Client: A tyrosine on a helix sits among the threonines and hydrophobic side chains of this site, on a DUF4440 domain-containing protein from Cyclobacteriaceae.

The target is: MDDVLITTGAGTLISGKKALQDYIKRASGPKMYWIRTPEEIKVNPESKLAWETGTWKGYFEDSDKPVVGGNYSAQWTKKSGIWLIQSQLFVTLTLE

The starting nanobody is: QVQLQESGGGLVQAGGSLRLSCAASGNISSAIIMGWYRQAPGKEREFVAGIFRNGATYYADSVKGRFTISRDNAKNTVYLQMNSLKPEDTAVYYCAVSFDPVINDSDPNTYWGQGTQVTVSS

Here is the predicted structure of the unmutated complex.
């Protein structure tokens, strides 16, 4: 989505696909991978919107133990004919 | 707001050791990642070492086995122990802290120190 809206786990707002690409490009540090686990998805076919919630975890590239995580929510839209994330909100929480 | 101040840099002969300290003005115990970066003249700033809130550490290949990152939450301080120093370790070393899970210049939740010079003579 060219007009995607993301908030990071500490509340940084990233508005638009170009801003998101620039944010990812400027990230530095160890290589990591991220896993989102959906817990609930609700669809409204009339509005072509979907709501998703779940948990997320981040890992060092060479590890299967998470080092960070939290909750997320996402709004999907099918206005272009395919489901795309229109907005996504993260919050960083304490891992157990 | 967090302000970071590095100390412990200086001139050292190859094979020697230095310990860098990064003192924070605000509480950094809830920071997600803390790290050390370095920038040699004419080069881009590069990652050196990082430590996550859960204690997990990660190192650049060029320093692995020689450098150790640690934190002392009671003193609100992050350390970098540098052993077996080489001339190519010569750089300004920066401390960084982020309340997001990534260190990022574009993120207002990322904070940087002023830097401390490390010079390793051959």
């Amino acid at each position: 989505m060219d007009d995607v809206l993301i908030t990071t786990g500490a509340g940084t707002l990233i508005s638009g696909k170009k801003a998101l690409q620039d944010y990812i490009k400027r990230a530095s540090g160890p290589k990591m991978y991220w896993i989102r686990t959906p817990e609930e998805i609700k669809v409204n076919p009339e509005s072509k919107l979907a709501w998703e919630t779940g948990t997320w975890k981040g890992y060092f590239e060479d590890s299967d133990k998470p080092v960070v995580g939290g909750n997320y929510s996402a709004q999907w839209t099918k206005k272009s004919g395919i489901w795309l994330i229109q907005s996504q909100l993260f919050v960083t929480l304490t891992l157990e | 707001q967090v302000q970071l101040q590095e100390s412990g840099g200086g001139l050292v002969q190859a094979g020697g050791s230095l310990r860098l300290s990064c003192a924070a003005s605000g509480n950094i115990s809830s920071a997600i990642i803390m790290g050390w970066y370095r920038q040699a003249p004419g080069k881009e700033r590069e990652f050196v070492a990082g430590i996550f809130r859960n204690g997990a550490t990660y190192y650049a290949d060029s320093v692995k086995g020689r450098f150790t990152i640690s934190r002392d939450n009671a003193k609100n301080t992050v350390y970098l122990q540098m052993n077996s120093l080489k001339p190519e370790d010569t750089a300004v070393y920066y401390c960084a802290v982020s309340f997001d899970p990534v260190i990022n210049d574009s993120d207002p939740n990322t904070y940087w120190g002023q830097g401390t010079q490390v010079t390793v003579s051959s």

How do they meet?

Consultant: All structures and outcomes here are computed predictions, not measurements. Numbering runs sequentially along each chain, not by an antibody scheme. The binder's CDR3 loop covers that tyrosine, target Y23, along with T8 to T12 and W34. CDR2 lies against target M32, F60, V67 and V68, while the framework meets S28 to P30. The best design so far is our reference.

Client: What is your verdict on binder edits N to G at position 54, Y to V at 58 and D to S at 107?

Consultant: Unfavourable; predicted binding goes down. In the reference, binder N54 hydrogen-bonds to the backbone of target P66, Y58 rests on target P30 and F60, and D107 bonds to target T12 and Y23. The mutant has no reliable pose, and no single edit can be blamed.

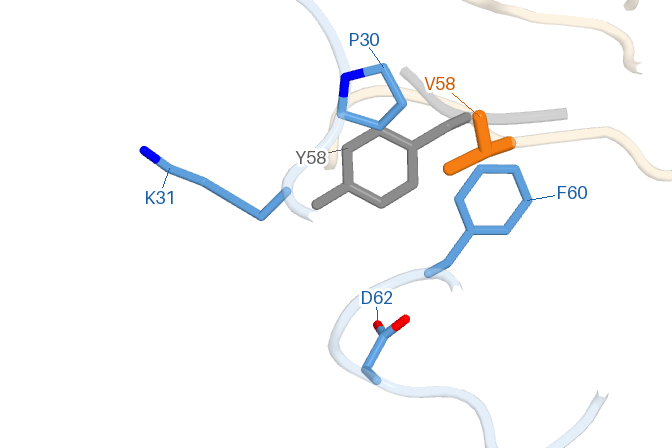
Y to V at position 58 near target P30, F60 and D62, with the old side chain gray, the new one orange and target residues blue. These views use one predicted model apiece and draw its polar contacts as dashes; the text goes by what most predictions agree on, which may be fewer bonds.

Client: Is A to T at position 56, with I to A at 103, an improvement or a regression?

Consultant: A predicted regression. Binder A56 touches target F60, where a branched threonine may not fit. Binder I103 holds target S28 through its backbone, which alanine could also do, so those bonds don't explain the loss.

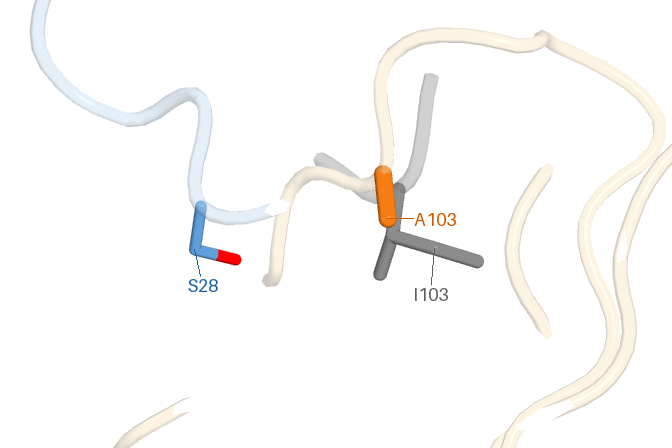
I to A at position 103, beside target S28.

Client: Is Y to K at position 58, with P to S at 101, a neutral change?

Consultant: No, it's predicted to be beneficial, and both edits enter the reference. K58 keeps the tyrosine's contacts with target P30 and F60 and adds a salt bridge to D62. S101 sits against target W34 and V68, as proline does. The new charge pair plausibly outweighs some CDR3 contacts lost elsewhere, though neither edit is tested alone.

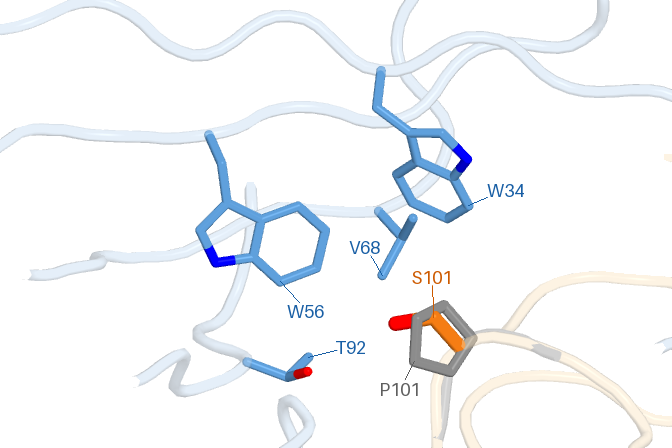
P to S at position 101, near target W34, W56 and V68.

Client: Characterise the outcome of T to V at position 57 with D to Y at 107.

Consultant: Greatly impaired binding is predicted. Binder T57 only grazes target F60, whereas D107 hydrogen-bonds to target T12 and Y23. An aromatic ring may be too large for that polar spot.

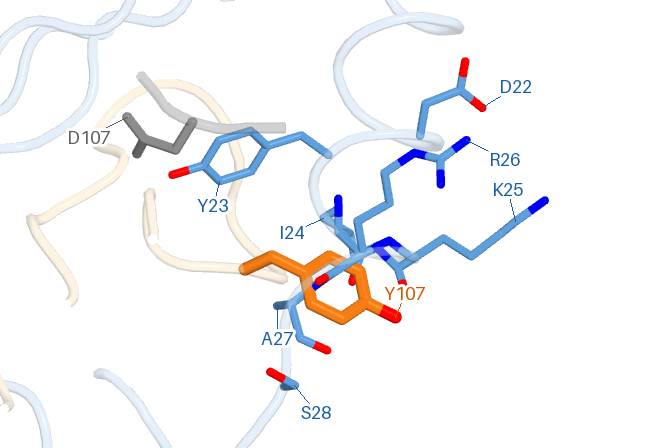
D to Y at position 107, overlaid on the reference pose near target Y23, R26 and A27.

Client: How much affinity remains with D to Y at position 100 and N to W at 104?

Consultant: Far less than in the reference, by prediction. Binder D100 hydrogen-bonds to target T8 and the backbone of G9 and A10, while N104 bonds to the backbone of target Y23. Bulky aromatics probably cannot reproduce these close polar contacts.

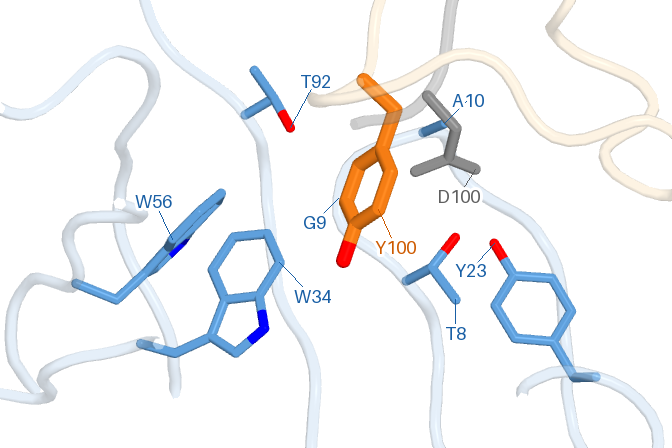
D to Y at position 100, near target T8, G9 and A10.

Client: What verdict would you give F to Y at position 52 with S to L at 106?

Consultant: Favourable; modelled binding goes up, and both edits carry forward. Y52 keeps the ring against target M32, F60, V67 and V68. Position 106 trades a hydrogen bond to target R26 for leucine packing along D22, Y23 and R26, and binder D105 and P108 gain packing too. Covering more helix may be the benefit, but the edits share the credit.

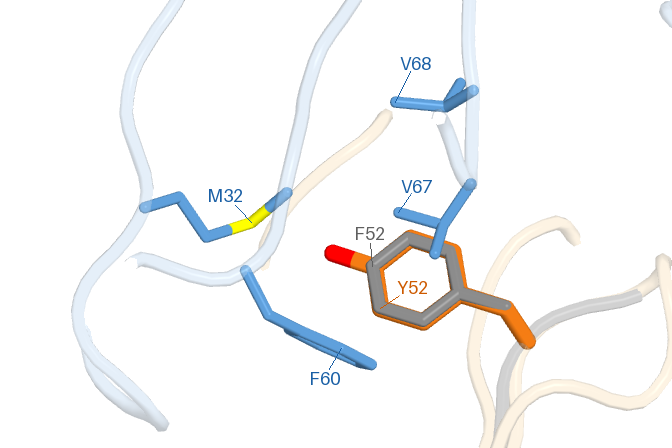
F to Y at position 52, among target M32, F60, V67 and V68.

Client: Improvement or regression for Y to L at position 52 with D to F at 100?

Consultant: A large predicted regression. Leucine takes the ring away from the hydrophobic patch around target F60, and phenylalanine's side chain cannot make aspartate's hydrogen bonds to target T8, T12 and the backbone between them. Either loss could matter.

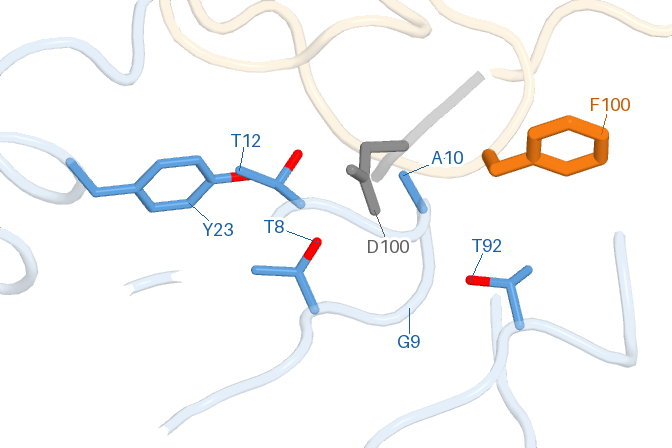
D to F at position 100, near target T8, A10 and T12.

Client: Is R to N at position 53, with N to G at 104, neutral?

Consultant: No, it's expected to be highly detrimental. Binder R53 only brushes target T92 to T94, but N104 bonds to the backbone of target Y23 and leans on R26. Glycine removes that side chain and may loosen the loop.

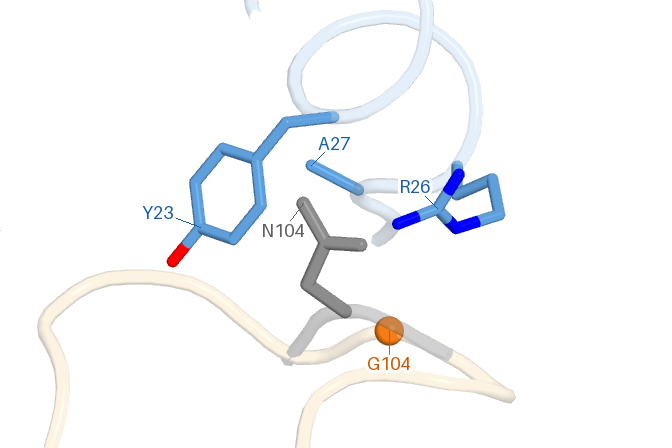
N to G at position 104, beside target Y23, R26 and A27.

Client: How would you characterise V to M at position 102, I to S at 103 and D to Y at 107?

Consultant: Severely impaired binding, as modelled. Binder V102 nestles against target A27 and W34, where methionine may be too long. Serine could keep the backbone bonds to target S28, but tyrosine again replaces a small polar partner of target T12.

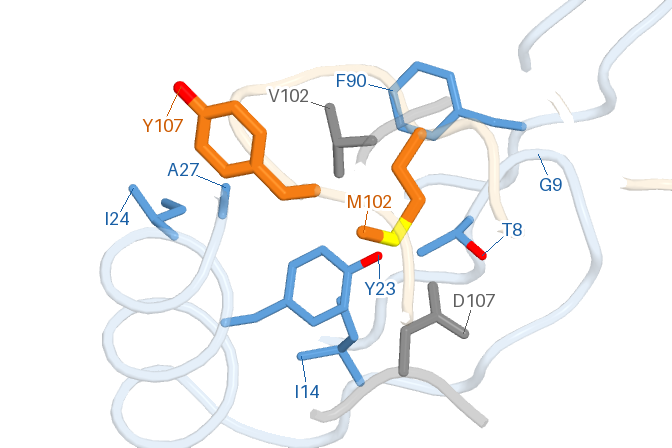
D to Y at position 107 and V to M at 102, overlaid on the reference pose near target T8, Y23 and A27.

Client: Does the mutant with D to T at position 100 and D to E at 105 hold more affinity or less?

Consultant: Much less is predicted. Threonine lacks the carboxylate that binder D100 offers target T8 to T12. Glutamate could in principle preserve the salt bridge from binder D105 to target R26, so I suspect position 100, without a dependable pose to confirm it.

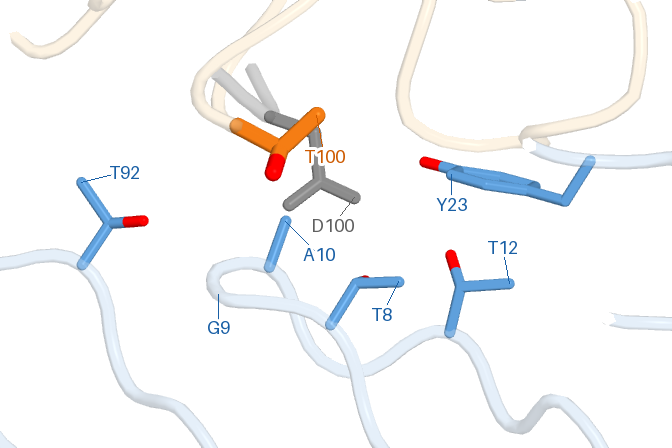
D to T at position 100, near target T8, G9, A10 and T12.

Client: Your verdict on R to D at position 53, S to D at 101 and D to H at 107?

Consultant: Very unfavourable; computed binding drops sharply. Binder S101 lies against target W34 and V68, where burying a charge is probably costly. The mutant also reverses a peripheral charge at 53 and swaps in a ring at 107, so the causes are entangled.

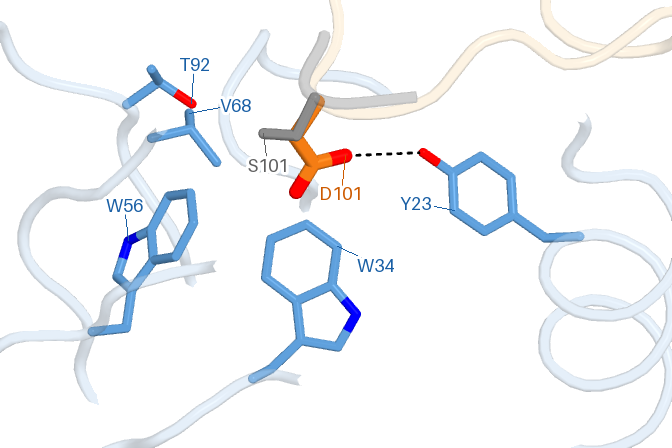
S to D at position 101, near target W34, W56 and V68.

Client: Do L to F at position 106, D to W at 107 and N to S at 109 make an improvement or a regression?

Consultant: A steep regression in predicted binding. Binder L106 and D107 both touch target Y23, and two larger rings could crowd that helix. Serine may also fall short of target A10 and T12, which binder N109 reaches.

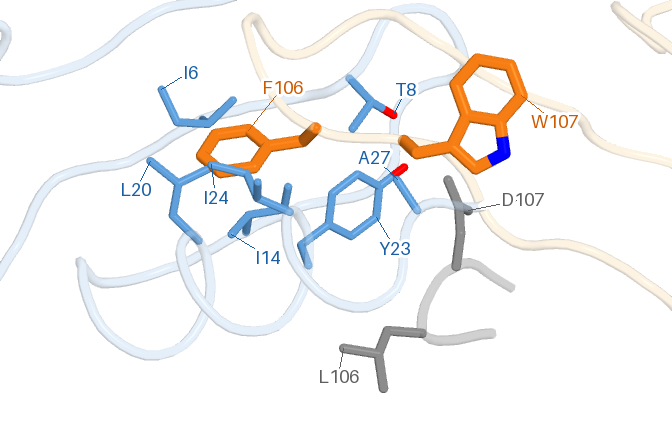
D to W at position 107 and L to F at 106, overlaid on the reference pose near target L20, Y23 and I24.

Client: Is S to E at position 101, with D to P at 107, neutral for binding?

Consultant: No, the prediction is strongly detrimental. Another acid at 101 would face the largely nonpolar target W34 and V68. Proline cannot supply aspartate's hydrogen bonds to target T12 and Y23, and may distort the loop.

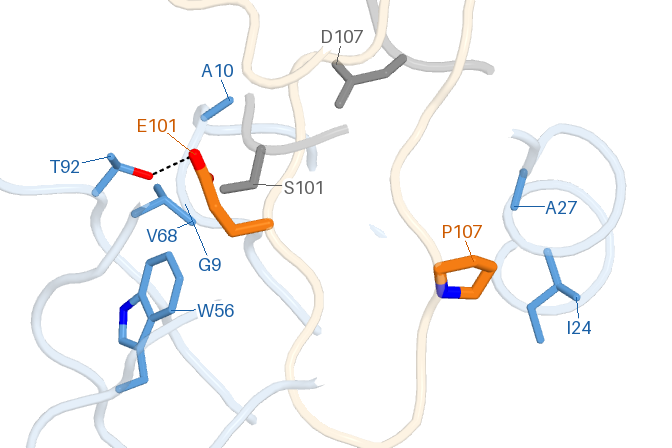
S to E at position 101 and D to P at 107, with target A10, A27, W56 and V68.

Client: Characterise Y to R at position 52 with D to T at 100.

Consultant: Heavily impaired binding is expected. Arginine brings a charge to the hydrophobic patch that binder Y52 covers, and threonine again removes the carboxylate facing target T8 and T12. The mutant's placement is uncertain, so both explanations are inferences.

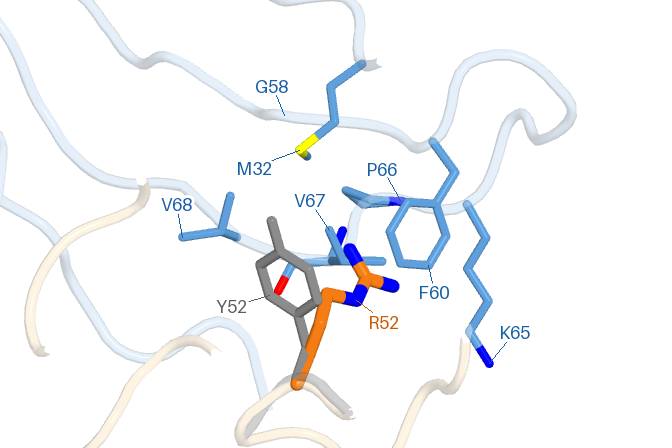
Y to R at position 52, overlaid on the reference pose near target M32, F60, V67 and V68.

Client: How does affinity compare after I to V at position 33, D to E at 100 and D to S at 107?

Consultant: This mutant is predicted to hold far more, and becomes the reference. E100 gives up aspartate's bonds to the target backbone but keeps T8 and T12 and reaches Y23. S107 still bonds to target T12 and touches Y23, without its former hydrogen bond there. Binder S101 gains contact with target W56, while position 33 has no consistent contact before or after. Perhaps the longer acid takes over Y23 as serine makes room. S107 also appears in the first, unfavourable mutant, so its value may depend on its companions.

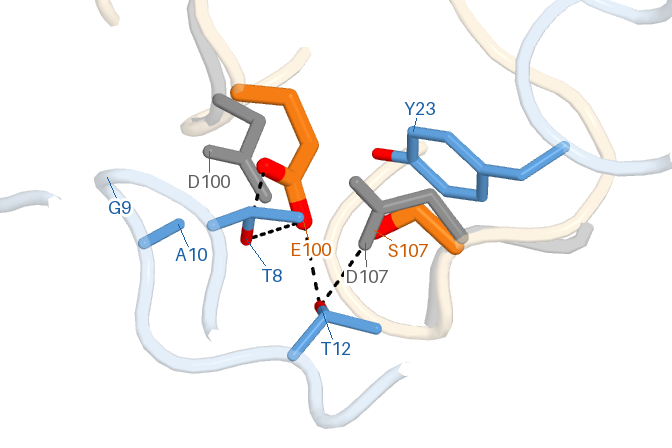
D to E at position 100 and D to S at 107, with target T8, T12 and Y23.

Client: What verdict goes to R to V at position 53, D to G at 105 and P to S at 108?

Consultant: Unfavourable; predicted binding falls a long way. Binder R53 hardly meets the target, but D105 forms a salt bridge with target R26 and P108 rests on target T12. Glycine forfeits the charge pair, and both CDR3 edits may make the loop floppier.

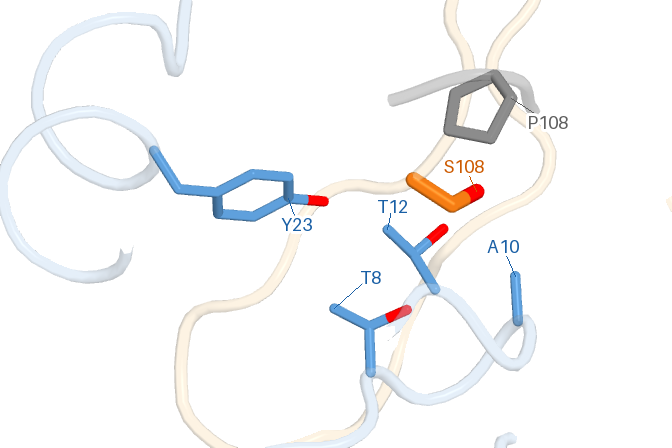
P to S at position 108, overlaid on the reference pose near target A10, T12 and Y23.

Client: Which design is best overall?

Consultant: The one carrying V33, Y52, K58, E100, S101, L106 and S107. It is predicted to bind far better than the start, with moderate confidence in the interface.

Its sequence is: QVQLQESGGGLVQAGGSLRLSCAASGNISSAIVMGWYRQAPGKEREFVAGIYRNGATKYADSVKGRFTISRDNAKNTVYLQMNSLKPEDTAVYYCAVSFESVINDLSPNTYWGQGTQVTVSS

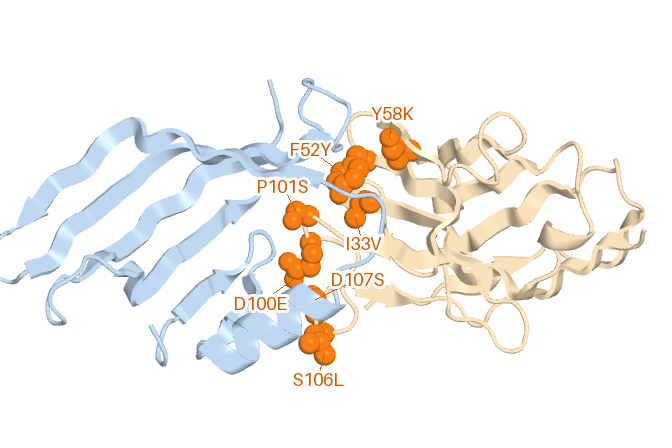
The whole final complex, target pale blue and binder pale orange, with side chains that differ from the start as orange spheres.

Client: So what does this target want from a binder?

Consultant: The edits come in groups, so each preference is an inference. In CDR3, the predictions favour an acid at 100 and a small polar residue at 107, best as glutamate with serine, to meet the hydroxyls of target T8, T12 and Y23. They favour a small uncharged residue at 101 against target W34, and N104, D105 and L106 along the target helix, with the acid paired to R26. The backbone at 103 holds target S28.

In CDR2, they favour an aromatic ring at 52 on the hydrophobic patch and lysine at 58 reaching target D62. They disfavour losing the acid at 100, adding one at 101, rings or proline at 107, glycine at 104 or 105, and giving up the ring at 52.